# Mutating a nanobody against a bacterial UmuC domain-containing protein

The target was a bacterial UmuC domain-containing protein: MFALFDCNCFYISCERVFNPSLEGKPVVVLSNNDGCIVARSPEAKALGIPMGAPYHKYKQQLQNAGAIALSSNYELYGDLSHRFYDVLFASVPEVEIYSIDECFLDLSGFAHLGTDGMMGFCSELREKILKWTGIPTGVGIASTNRQFRTIALRR

The starting nanobody, numbered sequentially along its chain, was: DVQLVESGGGLVQPGGSLRLSCAYSGSIRGIFAMDWYRQAPGKERELVAGIILGSESYADSTNYADSVKGRFTISRDSAKNTVYLQMNSLKPEDTAVYYCNAKLYLGRRRVNYWGQGTQVTVSS

The two are predicted to dock like this:
Amino acid sequence: MFALFDCNCFYISCERVFNPSLEGKPVVVLSNNDGCIVARSPEAKALGIPMGAPYHKYKQQLQNAGAIALSSNYELYGDLSHRFYDVLFASVPEVEIYSIDECFLDLSGFAHLGTDGMMGFCSELREKILKWTGIPTGVGIASTNRQFRTIALRR
Amino acid sequence: DVQLVESGGGLVQPGGSLRLSCAYSGSIRGIFAMDWYRQAPGKERELVAGIILGSESYADSTNYADSVKGRFTISRDSAKNTVYLQMNSLKPEDTAVYYCNAKLYLGRRRVNYWGQGTQVTVSS
Repeated sequence: MFALFDCNCFYISCERVFNPSLEGKPVVVLSNNDGCIVARSPEAKALGIPMGAPYHKYKQQLQNAGAIALSSNYELYGDLSHRFYDVLFASVPEVEIYSIDECFLDLSGFAHLGTDGMMGFCSELREKILKWTGIPTGVGIASTNRQFRTIALRR
Repeated sequence: DVQLVESGGGLVQPGGSLRLSCAYSGSIRGIFAMDWYRQAPGKERELVAGIILGSESYADSTNYADSVKGRFTISRDSAKNTVYLQMNSLKPEDTAVYYCNAKLYLGRRRVNYWGQGTQVTVSS
């Protein structure tokens, strides 16, 4: 039994940790290379703002909606990724990392809890991650990691 | 193990351009960032540019040392497993050996893999 953990809207969630006023607003994160959009909050996606779009083409639409545009912050994202994984490493014996914000947990050692117990453990782990890092996460549980490995290999 | 091979260094006049390449191979799943460092004679190795590898939900995120902002661009071609450093408006102070670096977790530890380096010389 495996769990896939990933961070919701990772770059945006990192920015919101230290600026709670961003909550509920359309937020985009821009490339330091060319000013193209590298991340969108759900609110920005709902406005029809495409991934990879040049910011200058959507600047007026975003400003009219009260949106915030931020330059990407490599150091912040790396730091919060480290803290996210530290919580996981302290909580489970086997963590397989696939990206800055995605990993698999081997739940074989928790099989005695049954499916409901393992789901409860993952729920508590999500709450702990949120409390200690401020980062909301998603989790999926499966009997094998084969399908999850295919998703992670797309990197 | 991760293997990194740099190429594209050479001799160039001030104001010129070079593009460095870093091909990465081996156990590359789990790499979360790739960086370029440089080391000039008699100096410590310093970060030049870095890139966090994106996913389906977000694109790559980049970072630059102040001394190269606006002149150097880091980029990635994930289909070729290659990271690039485009260096424009080169200055004599950019002369150094340039090293590719890959960051990943090995168990609980963050580990770095390094290439052998490629020499860049900016001279008239």

All structures and outcomes were computed, not measured in experiments.

## 1. p.Arg29Asp

Binder Arg29, in CDR1, had no consistent contact with the target. The predicted binding change for p.Arg29Asp was a large decrease, so the starting design remained the running best. The mutant could not be placed reliably on the target. Reversing the charge may have disturbed the loop, but the contacts offered no explanation.

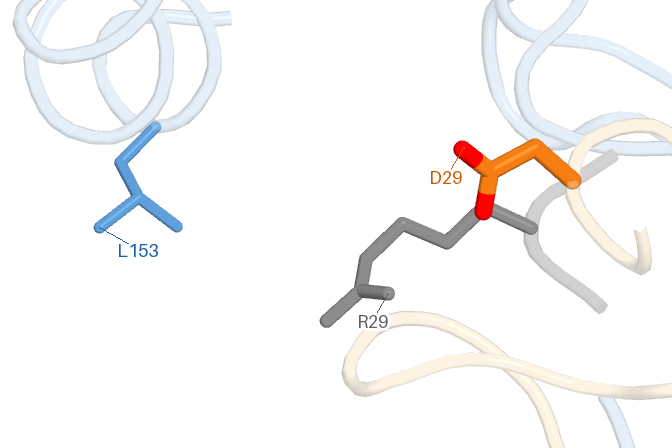
The p.Arg29Asp site near target Leu153, with the old side chain gray, the new one orange and the target blue. The close-ups each come from a single predicted structure, whose polar contacts are dashed; some don't hold up in repeat predictions, and the text doesn't count them.

## 2. p.Ile51Leu

Binder Ile51, in CDR2, only grazed target Tyr74. The p.Ile51Leu mutation was expected to leave affinity about the same and was not kept. Leucine grazed the same ring, suggesting that a hydrophobic side chain of equal size was tolerated.

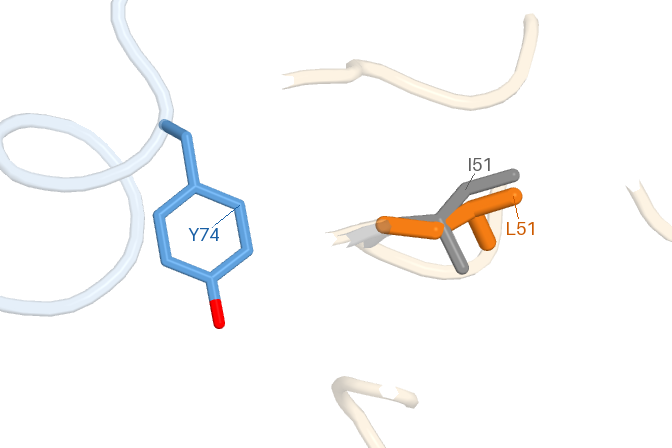
The p.Ile51Leu site beside target Tyr74.

## 3. p.Tyr105Asn

Binder Tyr105, in CDR3, lay against target Tyr85, Phe89 and Ile97. Scoring p.Tyr105Asn suggested far poorer binding, and it was dropped. No dependable arrangement emerged, probably because small, polar asparagine could not cover this hydrophobic patch.

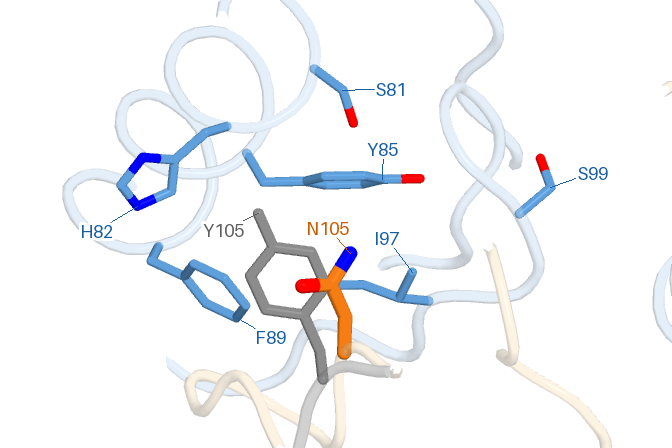
The p.Tyr105Asn mutant overlaid on the earlier pose, with target residues including Tyr85, Phe89 and Ile97.

## 4. p.Val111Tyr

Binder Val111, also in CDR3, made no lasting target contact. The computed effect of p.Val111Tyr was a decrease in binding, so valine stayed. Tyrosine found no regular partner either, leaving the loss unexplained by contacts.

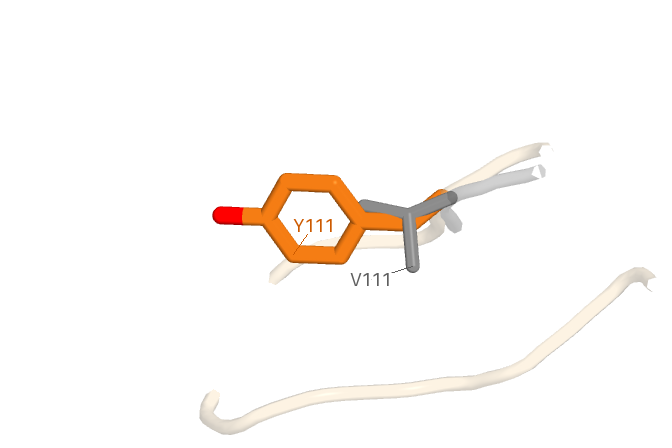
The p.Val111Tyr site, with no target residue near enough to draw.

## 5. p.Tyr105Met

Methionine replaced the binder ring that rested on target Tyr85, Phe89 and Ile97. This mutation was expected to lower affinity sharply and was discarded. As with asparagine, the mutant's placement was uncertain. Hydrophobicity alone seemed insufficient, so tyrosine's flat ring, its hydroxyl or both probably mattered.

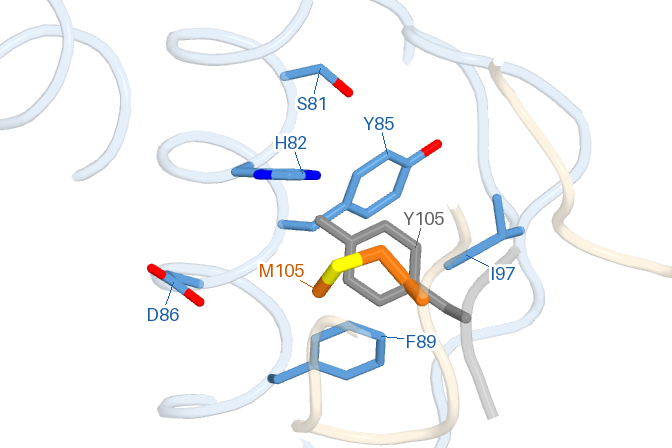
The p.Tyr105Met site with target residues including His82, Tyr85, Phe89 and Ile97.

## 6. p.Ser57Asp

Binder Ser57, in CDR2, lightly brushed target Met51. Scoring p.Ser57Asp suggested better binding, and this mutant became the running best. Aspartate kept the same faint contact, which did not explain the gain. Longer-range attraction to target Arg155 was conceivable, although no salt bridge appeared.

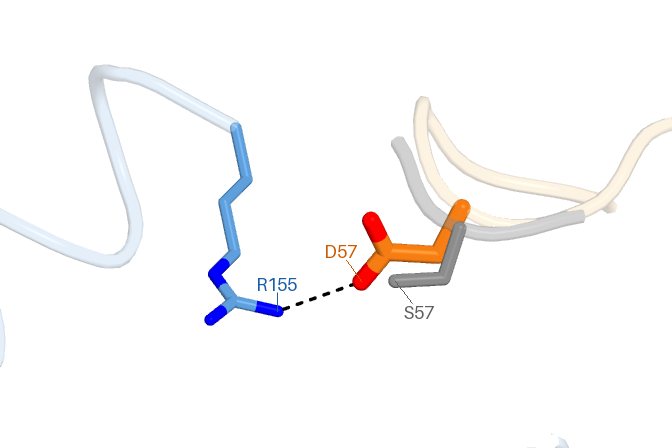
The p.Ser57Asp site near target Arg155.

## 7. p.Gly30Pro

Binder Gly30, in CDR1, just reached target Ile97 and Tyr98. The modelled binding change for p.Gly30Pro was a decrease, and the running best stood. Proline settled against target Tyr98, but binder Arg29 lost the packing it had there in the running best. Proline restricts the backbone, so the new contact may have come at the expense of loop shape.

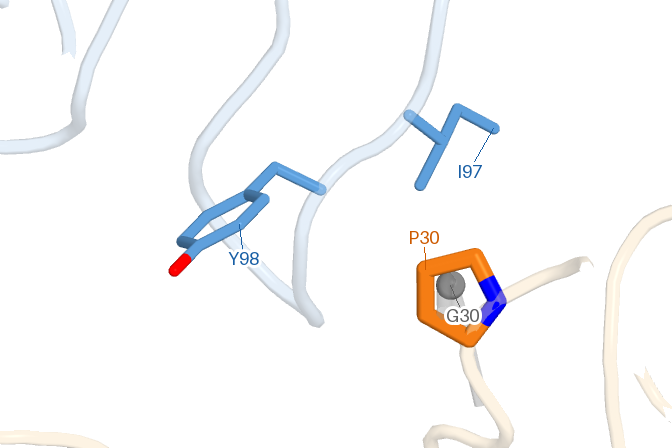
The p.Gly30Pro site beside target Ile97 and Tyr98.

## 8. p.Ile52Leu, p.Glu56Ser and p.Gly107Asn

In the binder's CDR2, Ile52 nestled against target Tyr74, Tyr77 and Ile100, while Glu56 skimmed target Met51 and Arg155. Gly107, in CDR3, grazed target Phe89. Together, the mutations were expected to leave affinity roughly intact, and the set was not kept.

Leu52 retained isoleucine's partners, whereas Ser56 and Asn107 had no stable ones. Binder Tyr105 gained packing with target His82, and binder Arg110 hydrogen-bonded to the backbone of target Gly78. Gains and losses may have cancelled.

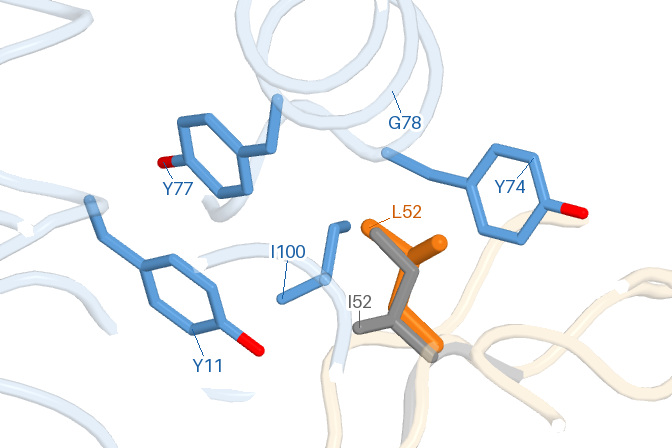
The p.Ile52Leu site among target Tyr11, Tyr74, Tyr77, Gly78 and Ile100.

## 9. p.Ile51Tyr

Binder Ile51 still had only marginal contact with target Tyr74. Scoring p.Ile51Tyr suggested much poorer binding, so isoleucine stayed. The mutant had no convincing position on the target. Since leucine had been tolerated, the larger, more polar tyrosine probably fitted badly at the base of CDR2.

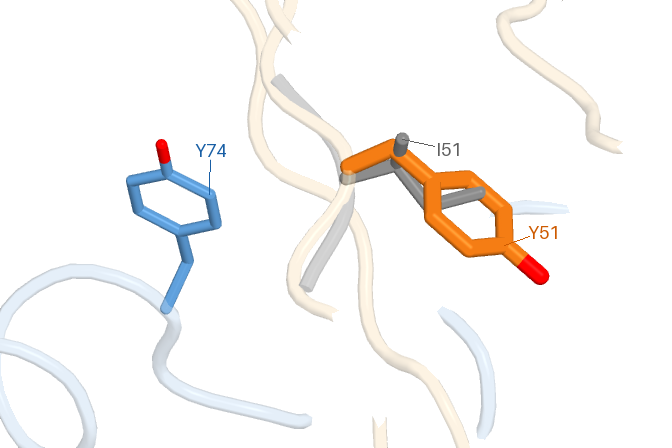
The p.Ile51Tyr mutant overlaid on the earlier pose, beside target Tyr74.

## 10. p.Gly50Val

Neighbouring binder Gly50 also brushed target Tyr74. The predicted effect of p.Gly50Val was a steep fall in binding, and it was rejected. No trustworthy complex emerged. Branched valine may have crowded that tyrosine or distorted the nanobody itself.

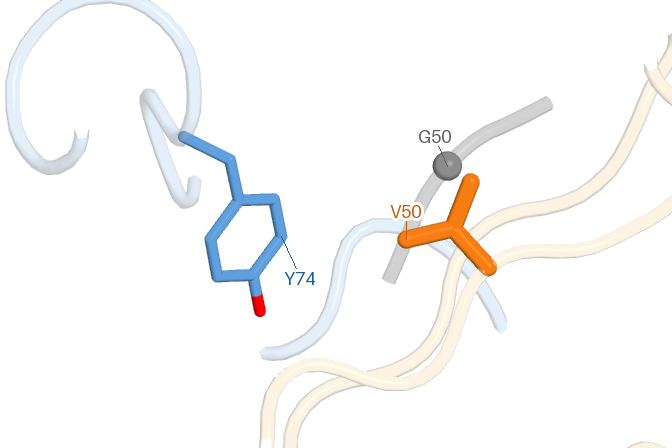
The p.Gly50Val site beside target Tyr74.

## 11. p.Gly30Pro, p.Ile52Leu and p.Leu53Phe

Binder Gly30 skimmed target Ile97 and Tyr98, and binder Ile52 sat against target Tyr74, Tyr77 and Ile100. Leu53, in CDR2, had no persistent contact. The combination was expected to raise affinity and became the running best.

Pro30 again took over from binder Arg29 against target Tyr98, Leu52 kept isoleucine's partners, and Phe53 just reached target Ile100. Because proline alone had been unfavorable, the gain probably depended on one or both CDR2 mutations, which this mutant could not separate.

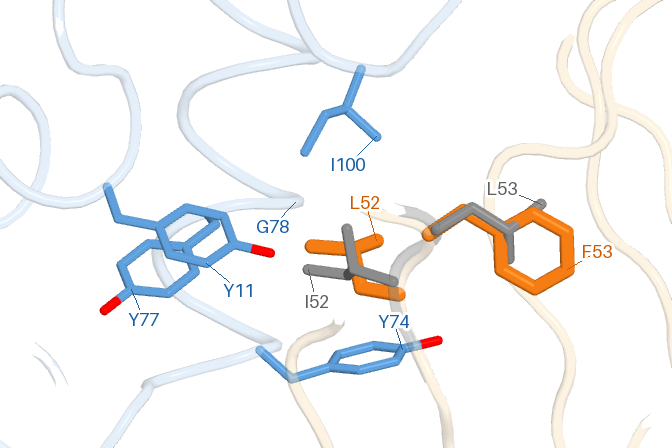
The p.Ile52Leu and p.Leu53Phe sites with target residues including Tyr74, Tyr77 and Ile100.

## 12. p.Leu52Ile

This reversion isolated binder Leu52, which lay against target Tyr74, Tyr77 and Ile100. Scoring p.Leu52Ile suggested poorer binding, so leucine was retained. Isoleucine lost the packing with target Tyr77, and binder Ala33 lost its own with target Tyr74. Leucine branches farther from the backbone and apparently fitted better here, although mutant 8 suggested that its advantage depended on the accompanying residues.

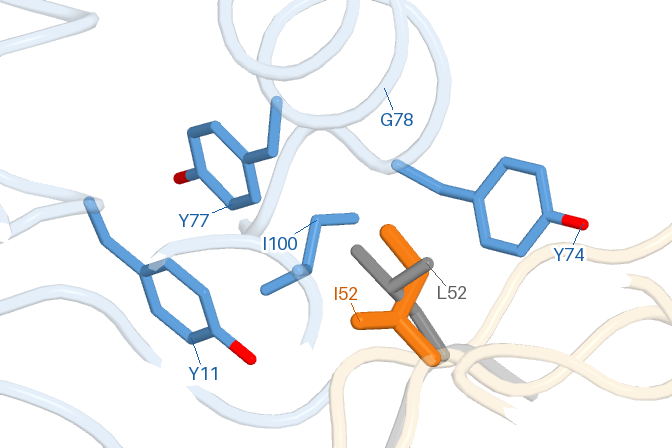
The p.Leu52Ile site among target Tyr11, Tyr74, Tyr77, Gly78 and Ile100.

## 13. p.Tyr58Gln

Binder Tyr58, in CDR2, pressed against target Tyr11, Ile100 and Asp101, hydrogen-bonding to the last. The computed binding change for p.Tyr58Gln was an increase, making this the running best.

Glutamine kept the Asp101 bond, packed with target Phe10 and Tyr11, and added a hydrogen bond to the Phe10 backbone. Its slender amide, both donor and acceptor, probably suited these polar groups better. Binder Ser55 also gained a hydrogen bond to Asp101, and binder Leu52 reached target Gly78. Meanwhile, binder Phe32 eased away from target Ile100, and binder Glu56 approached the similarly charged target Glu102.

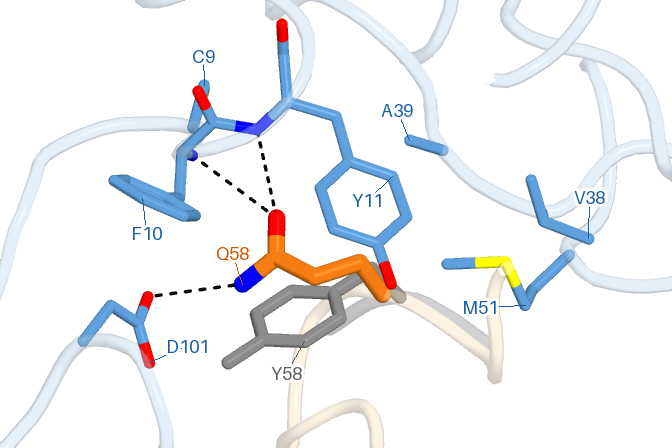
The p.Tyr58Gln site with target residues including Phe10, Tyr11 and Asp101.

## 14. p.Phe32Tyr, p.Gly50Ser and p.Ser55Arg

Binder Phe32, in CDR1, grazed target Ile100. In CDR2, Gly50 brushed target Tyr74, and Ser55 hydrogen-bonded to target Asp101. The three mutations were expected to lower affinity greatly, and none was kept.

Yet contacts multiplied. Tyr32 hydrogen-bonded to target His82 and met Ser99 and Ile100, Ser50 leaned on target Tyr74, and Arg55 formed salt bridges with target Asp6, Asp101 and Glu102. However, binder Leu52 lost target Gly78, and binder Ser61 lost its hydrogen bond to the Tyr74 backbone. Crowding at position 50 would fit the valine result, and burying arginine can be costly, but no single mutation could be blamed.

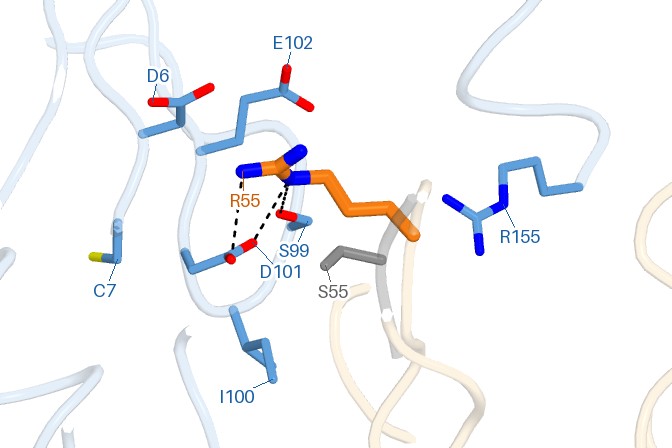
The p.Ser55Arg site with target residues including Asp6, Asp101 and Glu102.

## 15. p.Leu52Met, p.Gln58Gly and p.Arg108Gly

Binder Leu52 contacted target Tyr74, Tyr77, Gly78 and Ile100, while binder Gln58 engaged target Phe10, Tyr11 and Asp101. Arg108, in CDR3, rested on target Phe89. Scoring the combination suggested far poorer binding, and it was discarded.

The nanobody shifted. Met52 kept only target Tyr74, Gly58 merely skimmed target Met51, and Gly108 had no lasting partner. Binder Ala59 gained packing with Met51, but hydrogen bonds from binder Asp35, Ser55 and Ala59 to target Tyr74, Asp101 and Tyr11, respectively, disappeared. Two new glycines probably removed support and loosened the loops, though methionine may also have contributed.

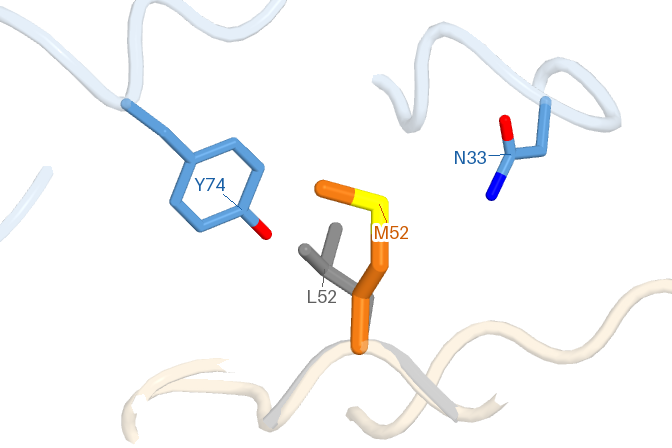
The p.Leu52Met site near target Asn33 and Tyr74, with the old binder overlaid on the new pose.

## 16. p.Glu56Gln

Binder Glu56 sat near target Glu102, pairing two negative charges. The predicted binding change for p.Glu56Gln was essentially none, and the running best stood. Neutral glutamine grazed Glu102, while binder Leu52 lost its packing with target Gly78. The repulsion was perhaps mild, or its relief was offset by that loss.

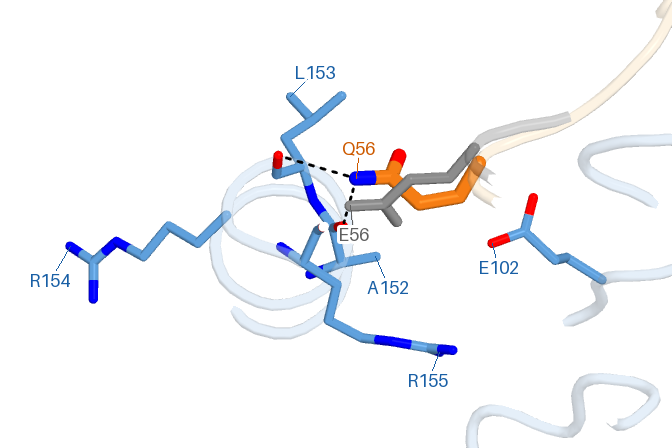
The p.Glu56Gln site with target residues including Glu102 and Arg155.

## The overall best and the target's preferences

Mutant 13 was the overall best, carrying p.Gly30Pro, p.Ile52Leu, p.Leu53Phe, p.Ser57Asp and p.Tyr58Gln. It had a confidently modelled interface and was predicted to bind far better than the start.

Its sequence was: DVQLVESGGGLVQPGGSLRLSCAYSGSIRPIFAMDWYRQAPGKERELVAGILFGSEDQADSTNYADSVKGRFTISRDSAKNTVYLQMNSLKPEDTAVYYCNAKLYLGRRRVNYWGQGTQVTVSS

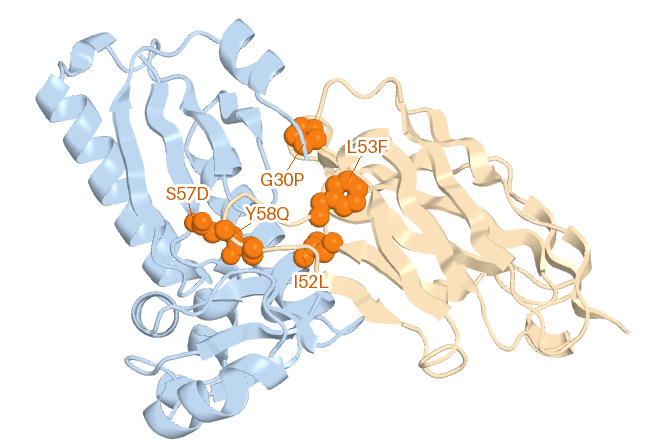
The whole final complex, with the target pale blue, the binder pale orange and the mutated side chains as orange spheres.

The predictions favored hydrophobic packing at two sites: binder Leu52 against target Tyr74, Tyr77 and Ile100, and aromatic binder Tyr105 against target Tyr85, Phe89 and Ile97. They also favored aspartate at binder position 57 and an amide at 58, which bonded to target Asp101 and the Phe10 backbone. Binder Asp35, Ala59 and framework residues 61 to 64 and 74 supplied further hydrogen bonds but were never varied.

The predictions favored keeping binder Arg29, Gly50, Val111 and an aliphatic residue at 51, even where direct contact was slight or absent. They disfavored extra bulk at 50 or 51, loss of the ring at 105, and the combination that stripped side chains from 58 and 108. Extra contacts, even salt bridges, did not guarantee better predicted binding.